Q: A tyrosine on a beta strand lies in the middle of this site, on a condensation domain-containing protein from Gilliamella apicola. The binder is a 73-residue minibinder.

Target sequence: MNNSNNTGFPMSDMQKAYWINITDGILENSSRIQYYCEYELSEFDLDKFKIAWNKVVNRHDMLRTVALDGGKQQILDHLEHDLLVYTDLRELEQTKKQEIYDAIQDKLSHRKFNCSELPQLDFHSLHDTAATKFILNLNMWAIDAPSVNTIPLVFS

Starting binder: SAKILRFRANGKRYRLEFRPDRVEIRVGNRKVFLLNAIDRLLLAALRFTLRQMGISRRKTERVMRRVRRLLAQ

Modelled complex:
């Protein structure tokens, strides 16, 4: 046992179950659990979003966790900034808007998270004239109950 | 064909739709997919998600009993 390099702390039993299913790859995508969420907002204020998001990340350190060998995990000091992928649809024809949305949904539905490195989530916004669609995709391995409840509050 | 279950909680109307590769949850301006779930993990993830949406333990278990009955058909 090497005590001089022991960092991190144990995963929960639920996290271990997700981790095994994600890393084994026995069934392509059939064993992974992802929380994919879309919000339709009449207005989106990027500056207000950034402020609220920084508060969420500071409050919920599991959003900054990575898996280590031996069923352990480690919380890193900070999440990379600028995780939001901004897409402007406002001057595009409707068929192109749908094509872009479908491609993003398909990409995120097949997103293969690496539990060993950040990020454990994806953010996308699709901005149209009348509304903004905001997409959040989470690796359920890393996300605890308070994080899931807090993220939607960013938009209120 | 798709299996659908509707219920009310906390003054809101919820619609659950069960598809072969996902469960869609619609409430207000939110649409949530539980993707890539297998049957056992799907039910656990759904219960967890309903609780995180603020639905009480008691109401959540009542909804989950209805879900199990629906999926057993």
């Amino acid at each position: 046992m090497n005590n001089s390099n022991n960092t991190g702390f144990p995963m929960s039993d639920m996290q271990k179950a997700y981790w095994i299913n994600i890393t084994d790859g026995i069934l392509e995508n059939s064993s992974r659990i992802q929380y994919y969420c879309e919000y339709e907002l009449s207005e989106f204020d990027l500056d207000k979003f950034k402020i609220a998001w920084n508060k969420v990340v500071n409050r919920h350190d599991m959003l900054r966790t990575v898996a280590l060998d031996g069923g352990k995990q480690q919380i890193l000091d900070h999440l990379e900034h600028d995780l939001l992928v901004y897409t402007d649809l406002r001057e595009l024809e409707q068929t192109k808007k749908q094509e872009i949305y479908d491609a993003i949904q398909d990409k995120l539905s097949h997103r293969k998270f690496n539990c060993s490195e950040l990020p454990q989530l994806d953010f996308h916004s699709l901005h149209d004239t009348a509304a903004t669609k905001f997409i959040l995709n989470l690796n359920m391995w890393a996300i605890d109950a308070p994080s899931v409840n807090t993220i939607p509050l960013v938009f209120s | 064909s798709a299996k659908i279950l509707r219920f009310r909680a906390n003054g809101k109307r919820y619609r659950l739709e069960f598809r072969p590769d996902r469960v869609e949850i619609r409430v207000g301006n939110r649409k949530v997919f539980l993707l890539n779930a297998i049957d056992r993990l799907l039910l656990a993830a759904l219960r967890f998600t309903l609780r995180q949406m603020g639905i009480s333990r008691r109401k959540t278990e009542r909804v989950m009993r209805r879900v199990r009955r629906l999926l057993a058909q």

How do they meet?

A: Every structure and outcome here is a model's prediction, plausible but never measured. That tyrosine is target Tyr35. The binder's fourth strand pairs with the target strand from Gln34 to Glu40, while its first helix rests against target Ile33, Tyr35, Met140 and Ala145.

Q: Binder Thr49, in that helix, touches target Tyr35. What does p.Thr49Met do?

A: The candidate ranks about the same, so threonine stays. Methionine keeps Tyr35 and reaches target Met140, but binder Asn29 loses a backbone hydrogen bond to target Glu40, perhaps offsetting the gain.

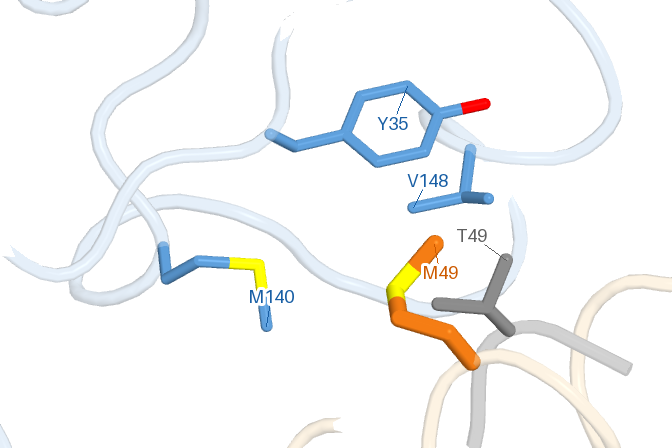
The p.Thr49Met replacement, old side chain gray and new orange, with target Tyr35, Met140 and Val148 in blue. Dashes in these pictures mark polar contacts in a single prediction; the text follows the consensus of the predictions, so the two can differ.

Q: Binder loop residue Asn29 hydrogen-bonds to target Glu40, and strand residue Leu35 pairs with target Gln34 and touches Tyr36 and Ser109. What about p.Asn29Ser with p.Leu35Phe?

A: Predicted affinity is essentially unchanged, and neither is kept. Phenylalanine adds packing against target Gln34, while serine gives up the Glu40 bonds. The effects may cancel.

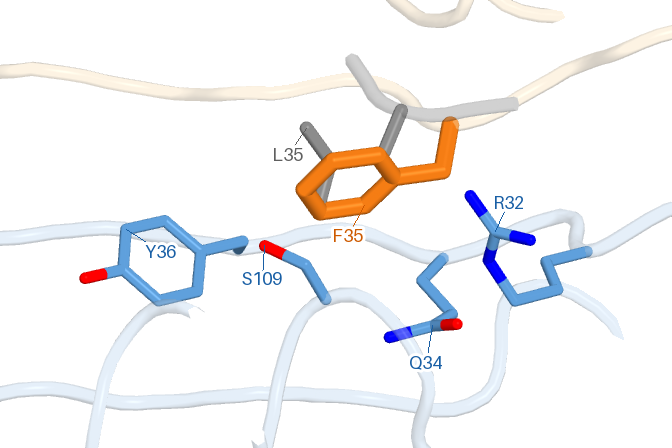
The p.Leu35Phe replacement beside target Gln34, Tyr36 and Ser109.

Q: On the binder strand, Arg30 hydrogen-bonds to target Tyr35 and touches Tyr39 and Pro152. In the helix, Gln52 meets target Ala145, Val148 and Asn149. How do p.Arg30Met and p.Gln52Asn fare?

A: Together they rank better, giving the best design so far. Methionine lies against target Cys37 and Tyr39, a patch that plausibly suits an uncharged chain. Asparagine retains Val148 and the backbone bond to Asn149. Neither can be credited separately.

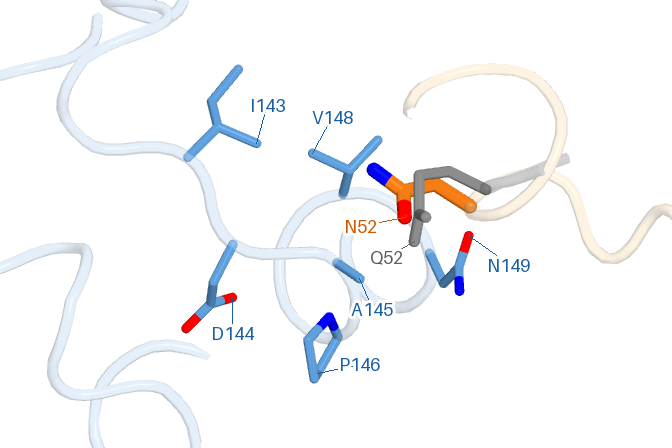
The p.Gln52Asn replacement near target Ala145, Val148 and Asn149.

Q: Binder helix residue Leu41 now rests on target Ala17 and Tyr18. What happens with p.Leu41Tyr?

A: Predicted affinity is higher, and tyrosine is carried forward. It touches the same residues, so the contacts offer little explanation, though its ring might cover them more fully.

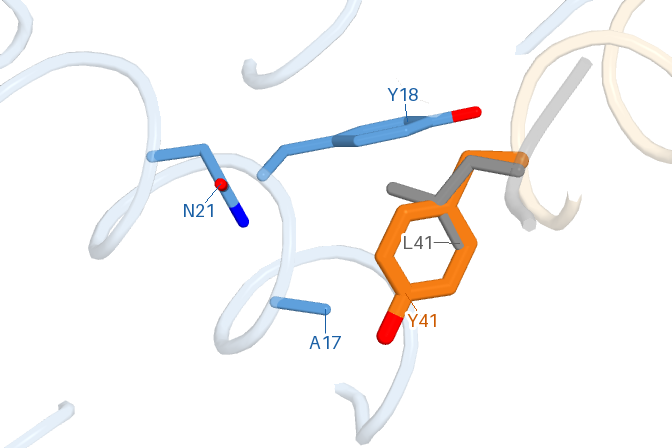
The p.Leu41Tyr replacement with target Ala17, Tyr18 and Asn21.

Q: Binder strand residue Lys31 meets target Glu38 through backbone pairing, packing and a salt bridge, and hydrogen-bonds to target Tyr101. What of p.Lys31Arg?

A: It ranks worse, so lysine stays. Arginine preserves the pairing and salt bridge but loses the Glu38 packing and Tyr101 bond. Shape apparently matters here as well as positive charge.

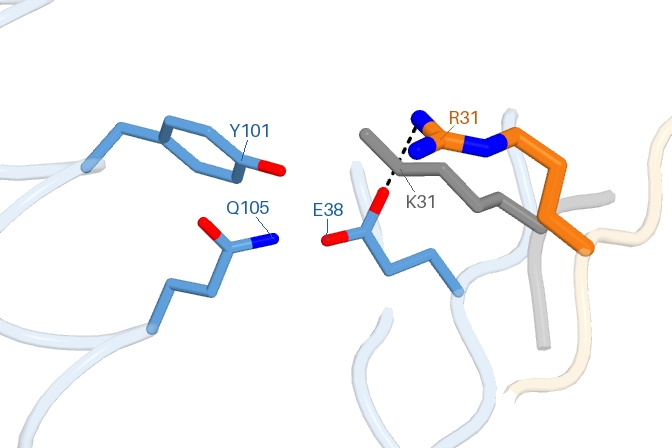
The p.Lys31Arg replacement among target Glu38, Tyr101 and Gln105.

Q: Back at binder Thr49, against target Tyr35, what does p.Thr49Gln give?

A: Much lower predicted affinity, and it is dropped. Glutamine still touches Tyr35, but binder Lys31 loses its Glu38 packing and Tyr101 bond. Since methionine is tolerated, the trouble may be a polar amide in greasy surroundings rather than length.

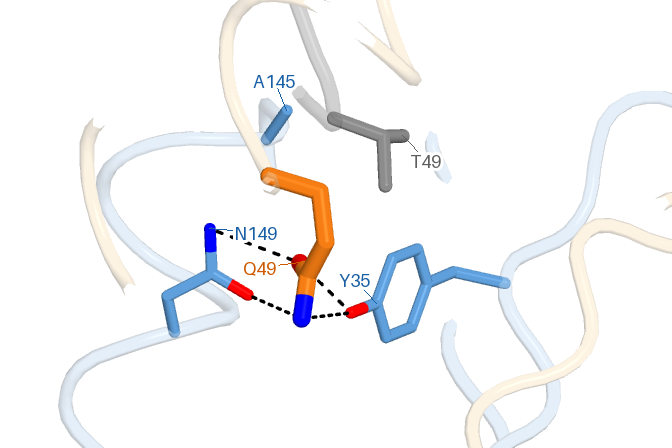
The p.Thr49Gln replacement near target Tyr35, Ala145 and Asn149.

Q: Binder Leu35 contacts target Gln34 and Ser109, and binder Tyr41 contacts target Ala17 and Tyr18. How about p.Leu35Ile with p.Tyr41Leu?

A: This candidate ranks better and becomes the best design so far. Isoleucine adds target Arg32, with which binder Asn36 now pairs backbones, and leucine keeps Ala17 and Tyr18. Only Ile35 separates this design from the one preceding Tyr41, so it earns the credit, possibly because beta-branched residues favor strands.

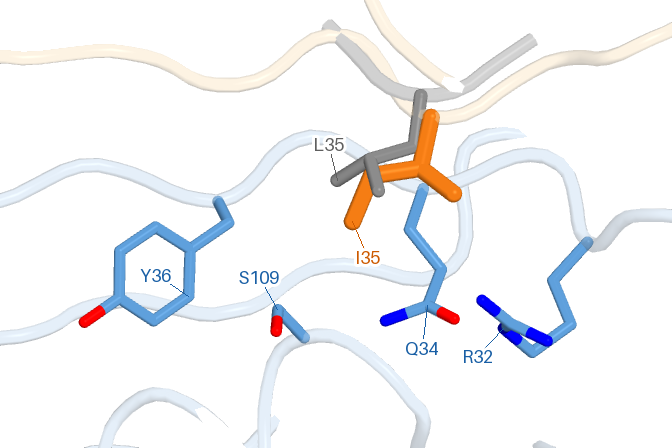
The p.Leu35Ile replacement beside target Arg32, Gln34 and Ser109.

Q: Arg22, on the binder's third strand, has no lasting contact with the target. What does p.Arg22Thr do?

A: Predicted affinity is lower, so arginine remains. Threonine makes no stable contact either, yet other binder residues lose interactions with target Arg32, Tyr101 and Gln105. The effect seems indirect.

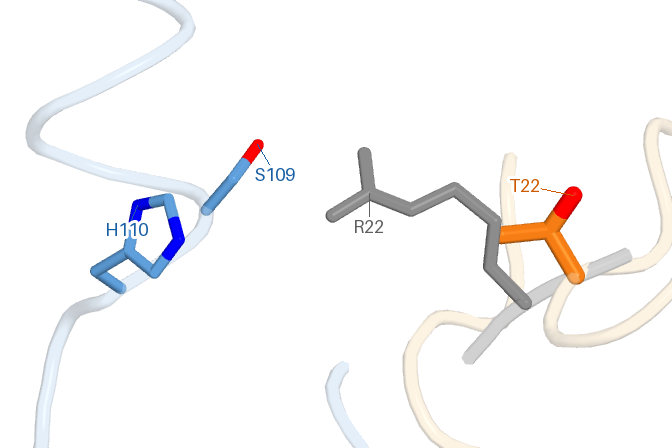
The p.Arg22Thr replacement with target Ser109 and His110.

Q: Binder Lys31 holds target Glu38 and Tyr101, while Leu34, along the same strand, leans on target Tyr35. What comes of p.Lys31Tyr with p.Leu34Asn?

A: The pair ranks far worse and is discarded. The new tyrosine lacks the salt bridge and Tyr101 bond, and asparagine only grazes target Tyr35. Lost charge, lost hydrophobic packing or both could be responsible.

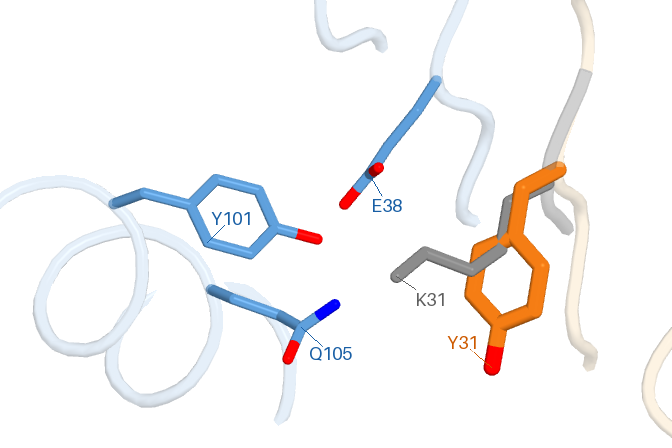
The p.Lys31Tyr replacement among target Glu38, Tyr101 and Gln105.

Q: And p.Arg22Ser, at that binder arginine with no regular target partner?

A: Predicted affinity is much lower, and arginine again stays. Serine finds no partner, and contacts with target Glu38, Tyr101 and Gln105 are lost elsewhere. Arginine may support the binder's own sheet, but the contacts don't establish that.

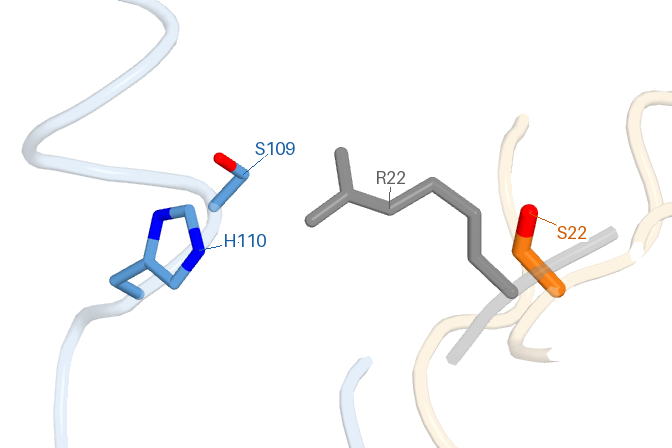
The p.Arg22Ser replacement with target Ser109 and His110.

Q: Beside binder Lys31 and its bridge to target Glu38, Val32 sits on target Tyr35 and Cys37. Binder helix residue Met53 just brushes Tyr35. What about p.Lys31Tyr, p.Val32Phe and p.Met53Leu together?

A: They rank far worse, and none is kept. The binder cannot be placed reliably, so its new contacts are unknown. Two added rings might crowd the paired strands.

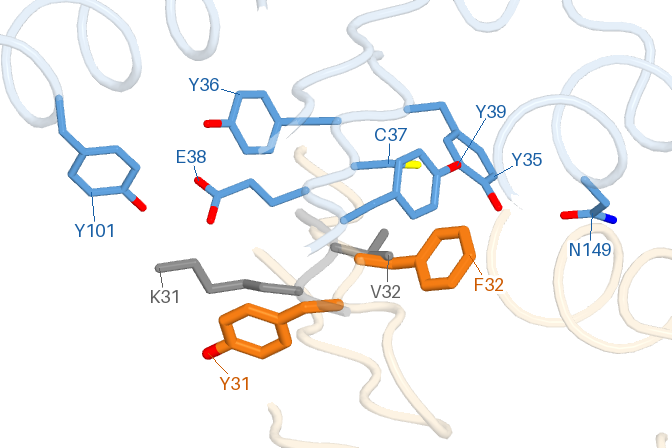
The p.Lys31Tyr and p.Val32Phe replacements with target Tyr35, Cys37 and Glu38.

Q: Binder Ile35 touches target Arg32, Gln34 and Ser109, while binder Thr49 now scarcely reaches target Tyr35. How do p.Ile35Lys and p.Thr49Tyr do?

A: Predicted affinity is far lower, so both are rejected. Lysine keeps the backbone pairing and hydrogen-bonds to the Ser109 backbone, but loses isoleucine's packing. The new tyrosine meets target Tyr35. Either lost packing or added bulk could be the cost.

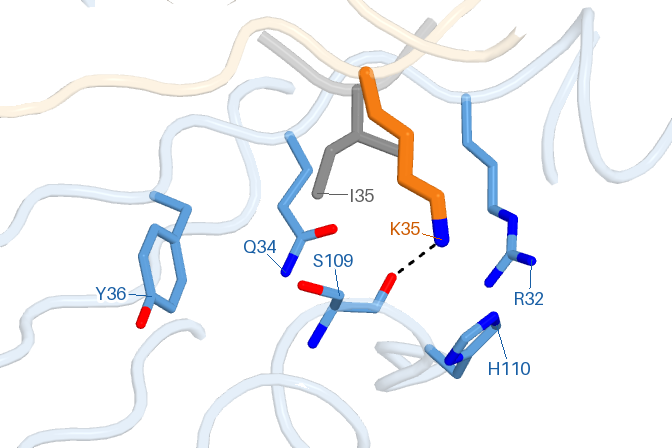
The p.Ile35Lys replacement beside target Arg32, Gln34 and Ser109.

Q: Binder Met30 covers target Cys37 and Tyr39, and binder loop residue Ala37 touches target Ser31. What follows from p.Met30Tyr with p.Ala37Leu?

A: The candidate ranks worse and is set aside. Tyrosine keeps Tyr39 but loses Cys37, and leucine leaves Ser31 to skim target Tyr18 and Ile33. Either larger residue may fit less closely.

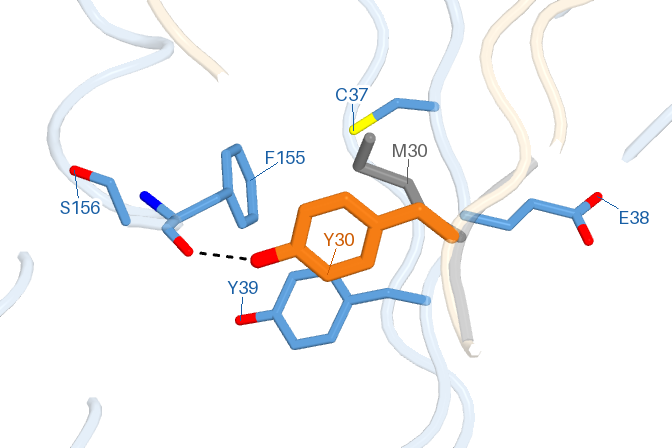
The p.Met30Tyr replacement near target Cys37, Glu38 and Tyr39.

Q: Binder Leu34 lies against target Tyr35. What does p.Leu34Met do alone?

A: It ranks far worse, so leucine stays. Methionine makes only glancing contact with Tyr35, and other strand residues lose contacts with target Arg32, Tyr101 and Gln105. Both side chains are hydrophobic, which suggests that leucine's branched shape helps seat the strand.

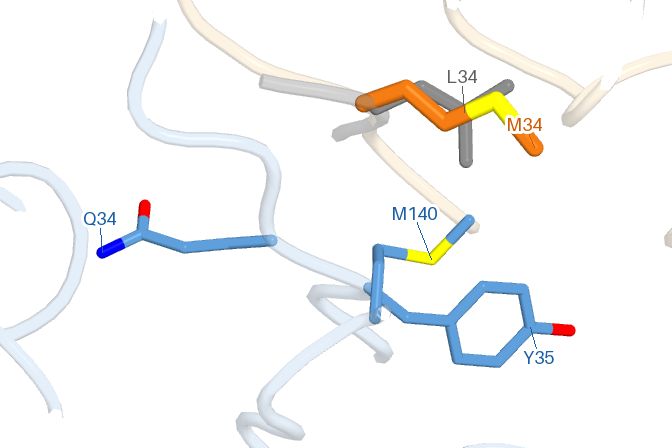
The p.Leu34Met replacement with target Gln34, Tyr35 and Met140.

Q: Binder Met30, Val32 and Leu34 together cover target Tyr35, Cys37 and Tyr39. What about p.Met30His, p.Val32Tyr and p.Leu34Tyr?

A: Predicted affinity is much lower, and none goes forward. No trustworthy bound arrangement emerges. This face of the strand may lack room for so many rings, though no single replacement can be blamed.

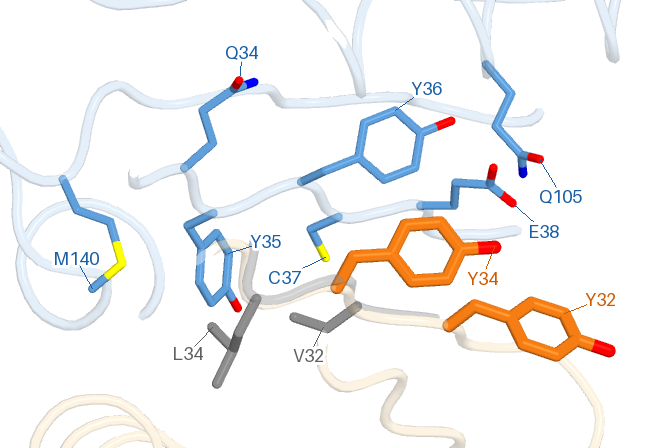
The p.Val32Tyr and p.Leu34Tyr replacements, laid onto the earlier design's pose, with target Tyr35, Cys37 and Met140.

Q: Binder strand residue Phe33 pairs with target Tyr36 and touches it and Gln105. Binder loop residue Asn36 meets target Arg32 and Ile33, while Leu42 in the helix has no consistent partner. How do p.Phe33Tyr, p.Asn36Gly and p.Leu42Met fare?

A: They rank far better, making the best design so far. Tyrosine keeps target Tyr36, glycine hardly touches Arg32, and methionine reaches target Ile33. Binder Leu41 also gains Arg32 and Ile33. A more flexible loop may let the helix settle closer, but the contributions cannot be separated.

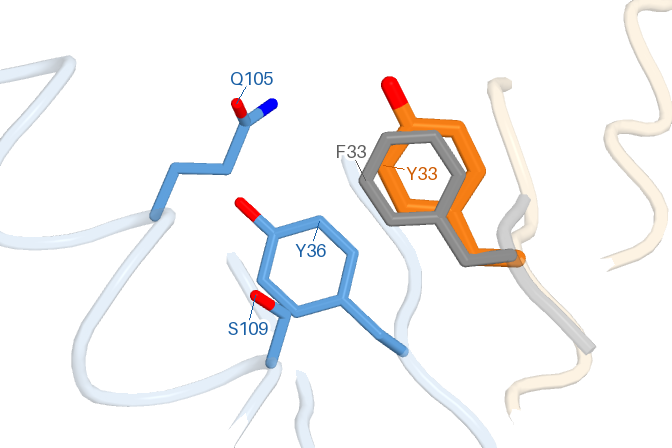
The p.Phe33Tyr replacement beside target Tyr36, Gln105 and Ser109.

Q: Binder Tyr33 now pairs with and rests against target Tyr36. What does p.Tyr33Ile change?

A: Predicted affinity is lower, so tyrosine is retained. Isoleucine keeps both interactions, leaving no clear local explanation. Farther off, the binder helix shifts its contacts, with Leu41 losing target Arg32 and Phe48 losing target Ala145.

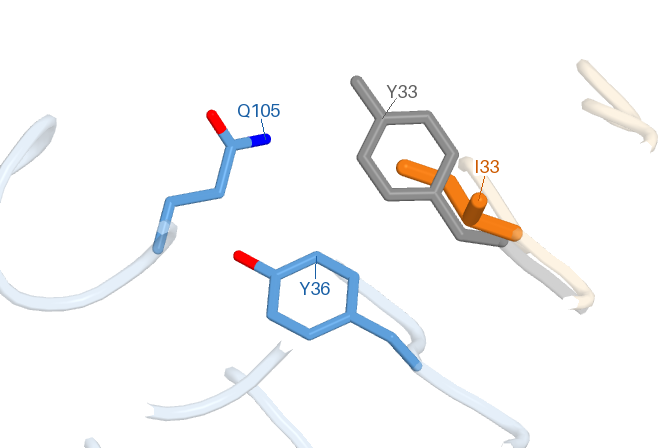
The p.Tyr33Ile replacement with target Tyr36 and Gln105.

Q: Binder Val32 touches target Tyr35 and Cys37, and helix residue Ala45 touches target Tyr18. What of p.Val32Ser with p.Ala45Leu?

A: That candidate ranks far worse and is dropped. Serine keeps valine's partners and leucine adds target Ile33, but binder Leu41 loses target Ala17 and Arg32. A buried hydroxyl may be costly, or the larger leucine may displace the helix.

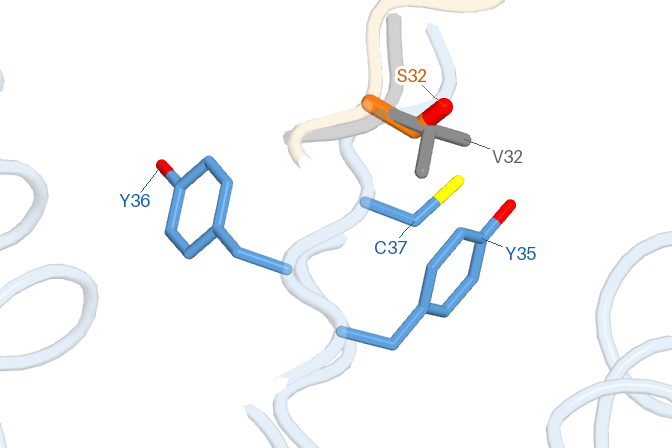
The p.Val32Ser replacement against target Tyr35, Tyr36 and Cys37.

Q: Binder Tyr33 meets target Tyr36, binder Leu41 meets target Ala17, Tyr18, Arg32 and Ile33, and binder Asn52 meets target Ala145. What about p.Tyr33Asp, p.Leu41Ile and p.Asn52Gln?

A: The ranking is about level, so none is adopted. Aspartate keeps Tyr36, isoleucine loses Arg32 and Ile33, and glutamine adds hydrogen bonds to target Asn149. Gains may balance losses, and a ring at binder position 33 appears dispensable in this combination.

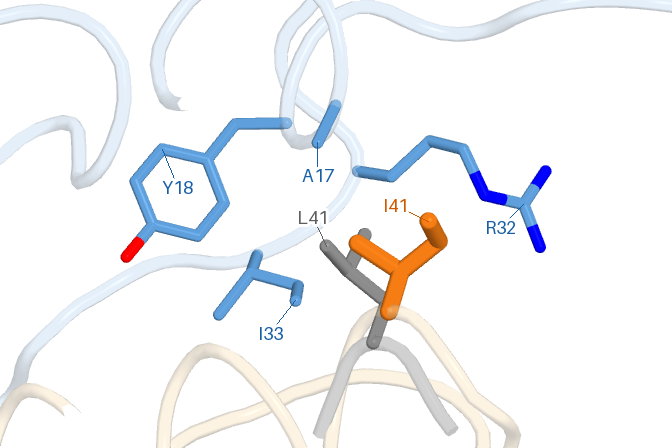
The p.Leu41Ile replacement among target Ala17, Tyr18, Arg32 and Ile33.

Q: Which design is best overall?

A: The one carrying p.Arg30Met, p.Phe33Tyr, p.Leu35Ile, p.Asn36Gly, p.Leu42Met and p.Gln52Asn. It ranks far better than the start, with a confidently predicted interface.

Final binder: SAKILRFRANGKRYRLEFRPDRVEIRVGNMKVYLIGAIDRLMLAALRFTLRNMGISRRKTERVMRRVRRLLAQ

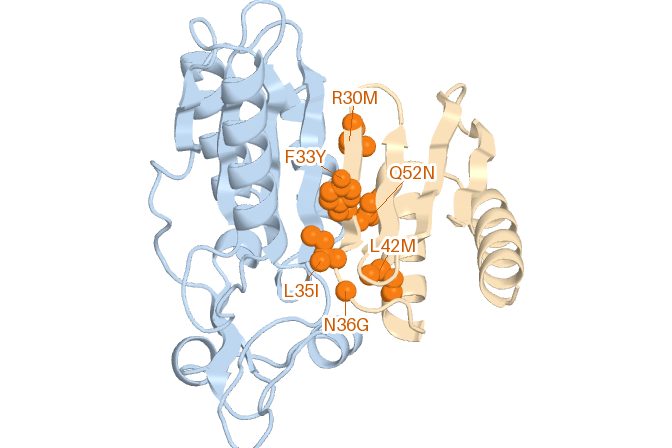
The whole final complex, target pale blue and binder pale orange, with side chains that differ from the start as orange spheres.

Q: So what does this target want from a binder?

A: The predictions favor a strand, binder positions 29 to 35, whose backbone pairs with target Gln34, Tyr36, Glu38 and Glu40. On one face, nonaromatic hydrophobic residues, binder Met30, Val32 and Leu34, cover target Tyr35, Cys37 and Tyr39. On the other, they favor lysine at 31 for target Glu38 and Tyr101, tyrosine over isoleucine at 33, and beta-branched isoleucine at 35.

The favored binder helix adds hydrophobic packing, with Leu41 and Met42 around target Ile33 and Phe48 against target Met140. The predictions discourage glutamine at binder position 49, shortening binder Arg22, and loading positions 30, 32 and 34 with rings or polar groups, though that last evidence comes from combined replacements. Even conservative replacements of binder Lys31 and Leu34 lower predicted affinity, so their shapes are worth preserving.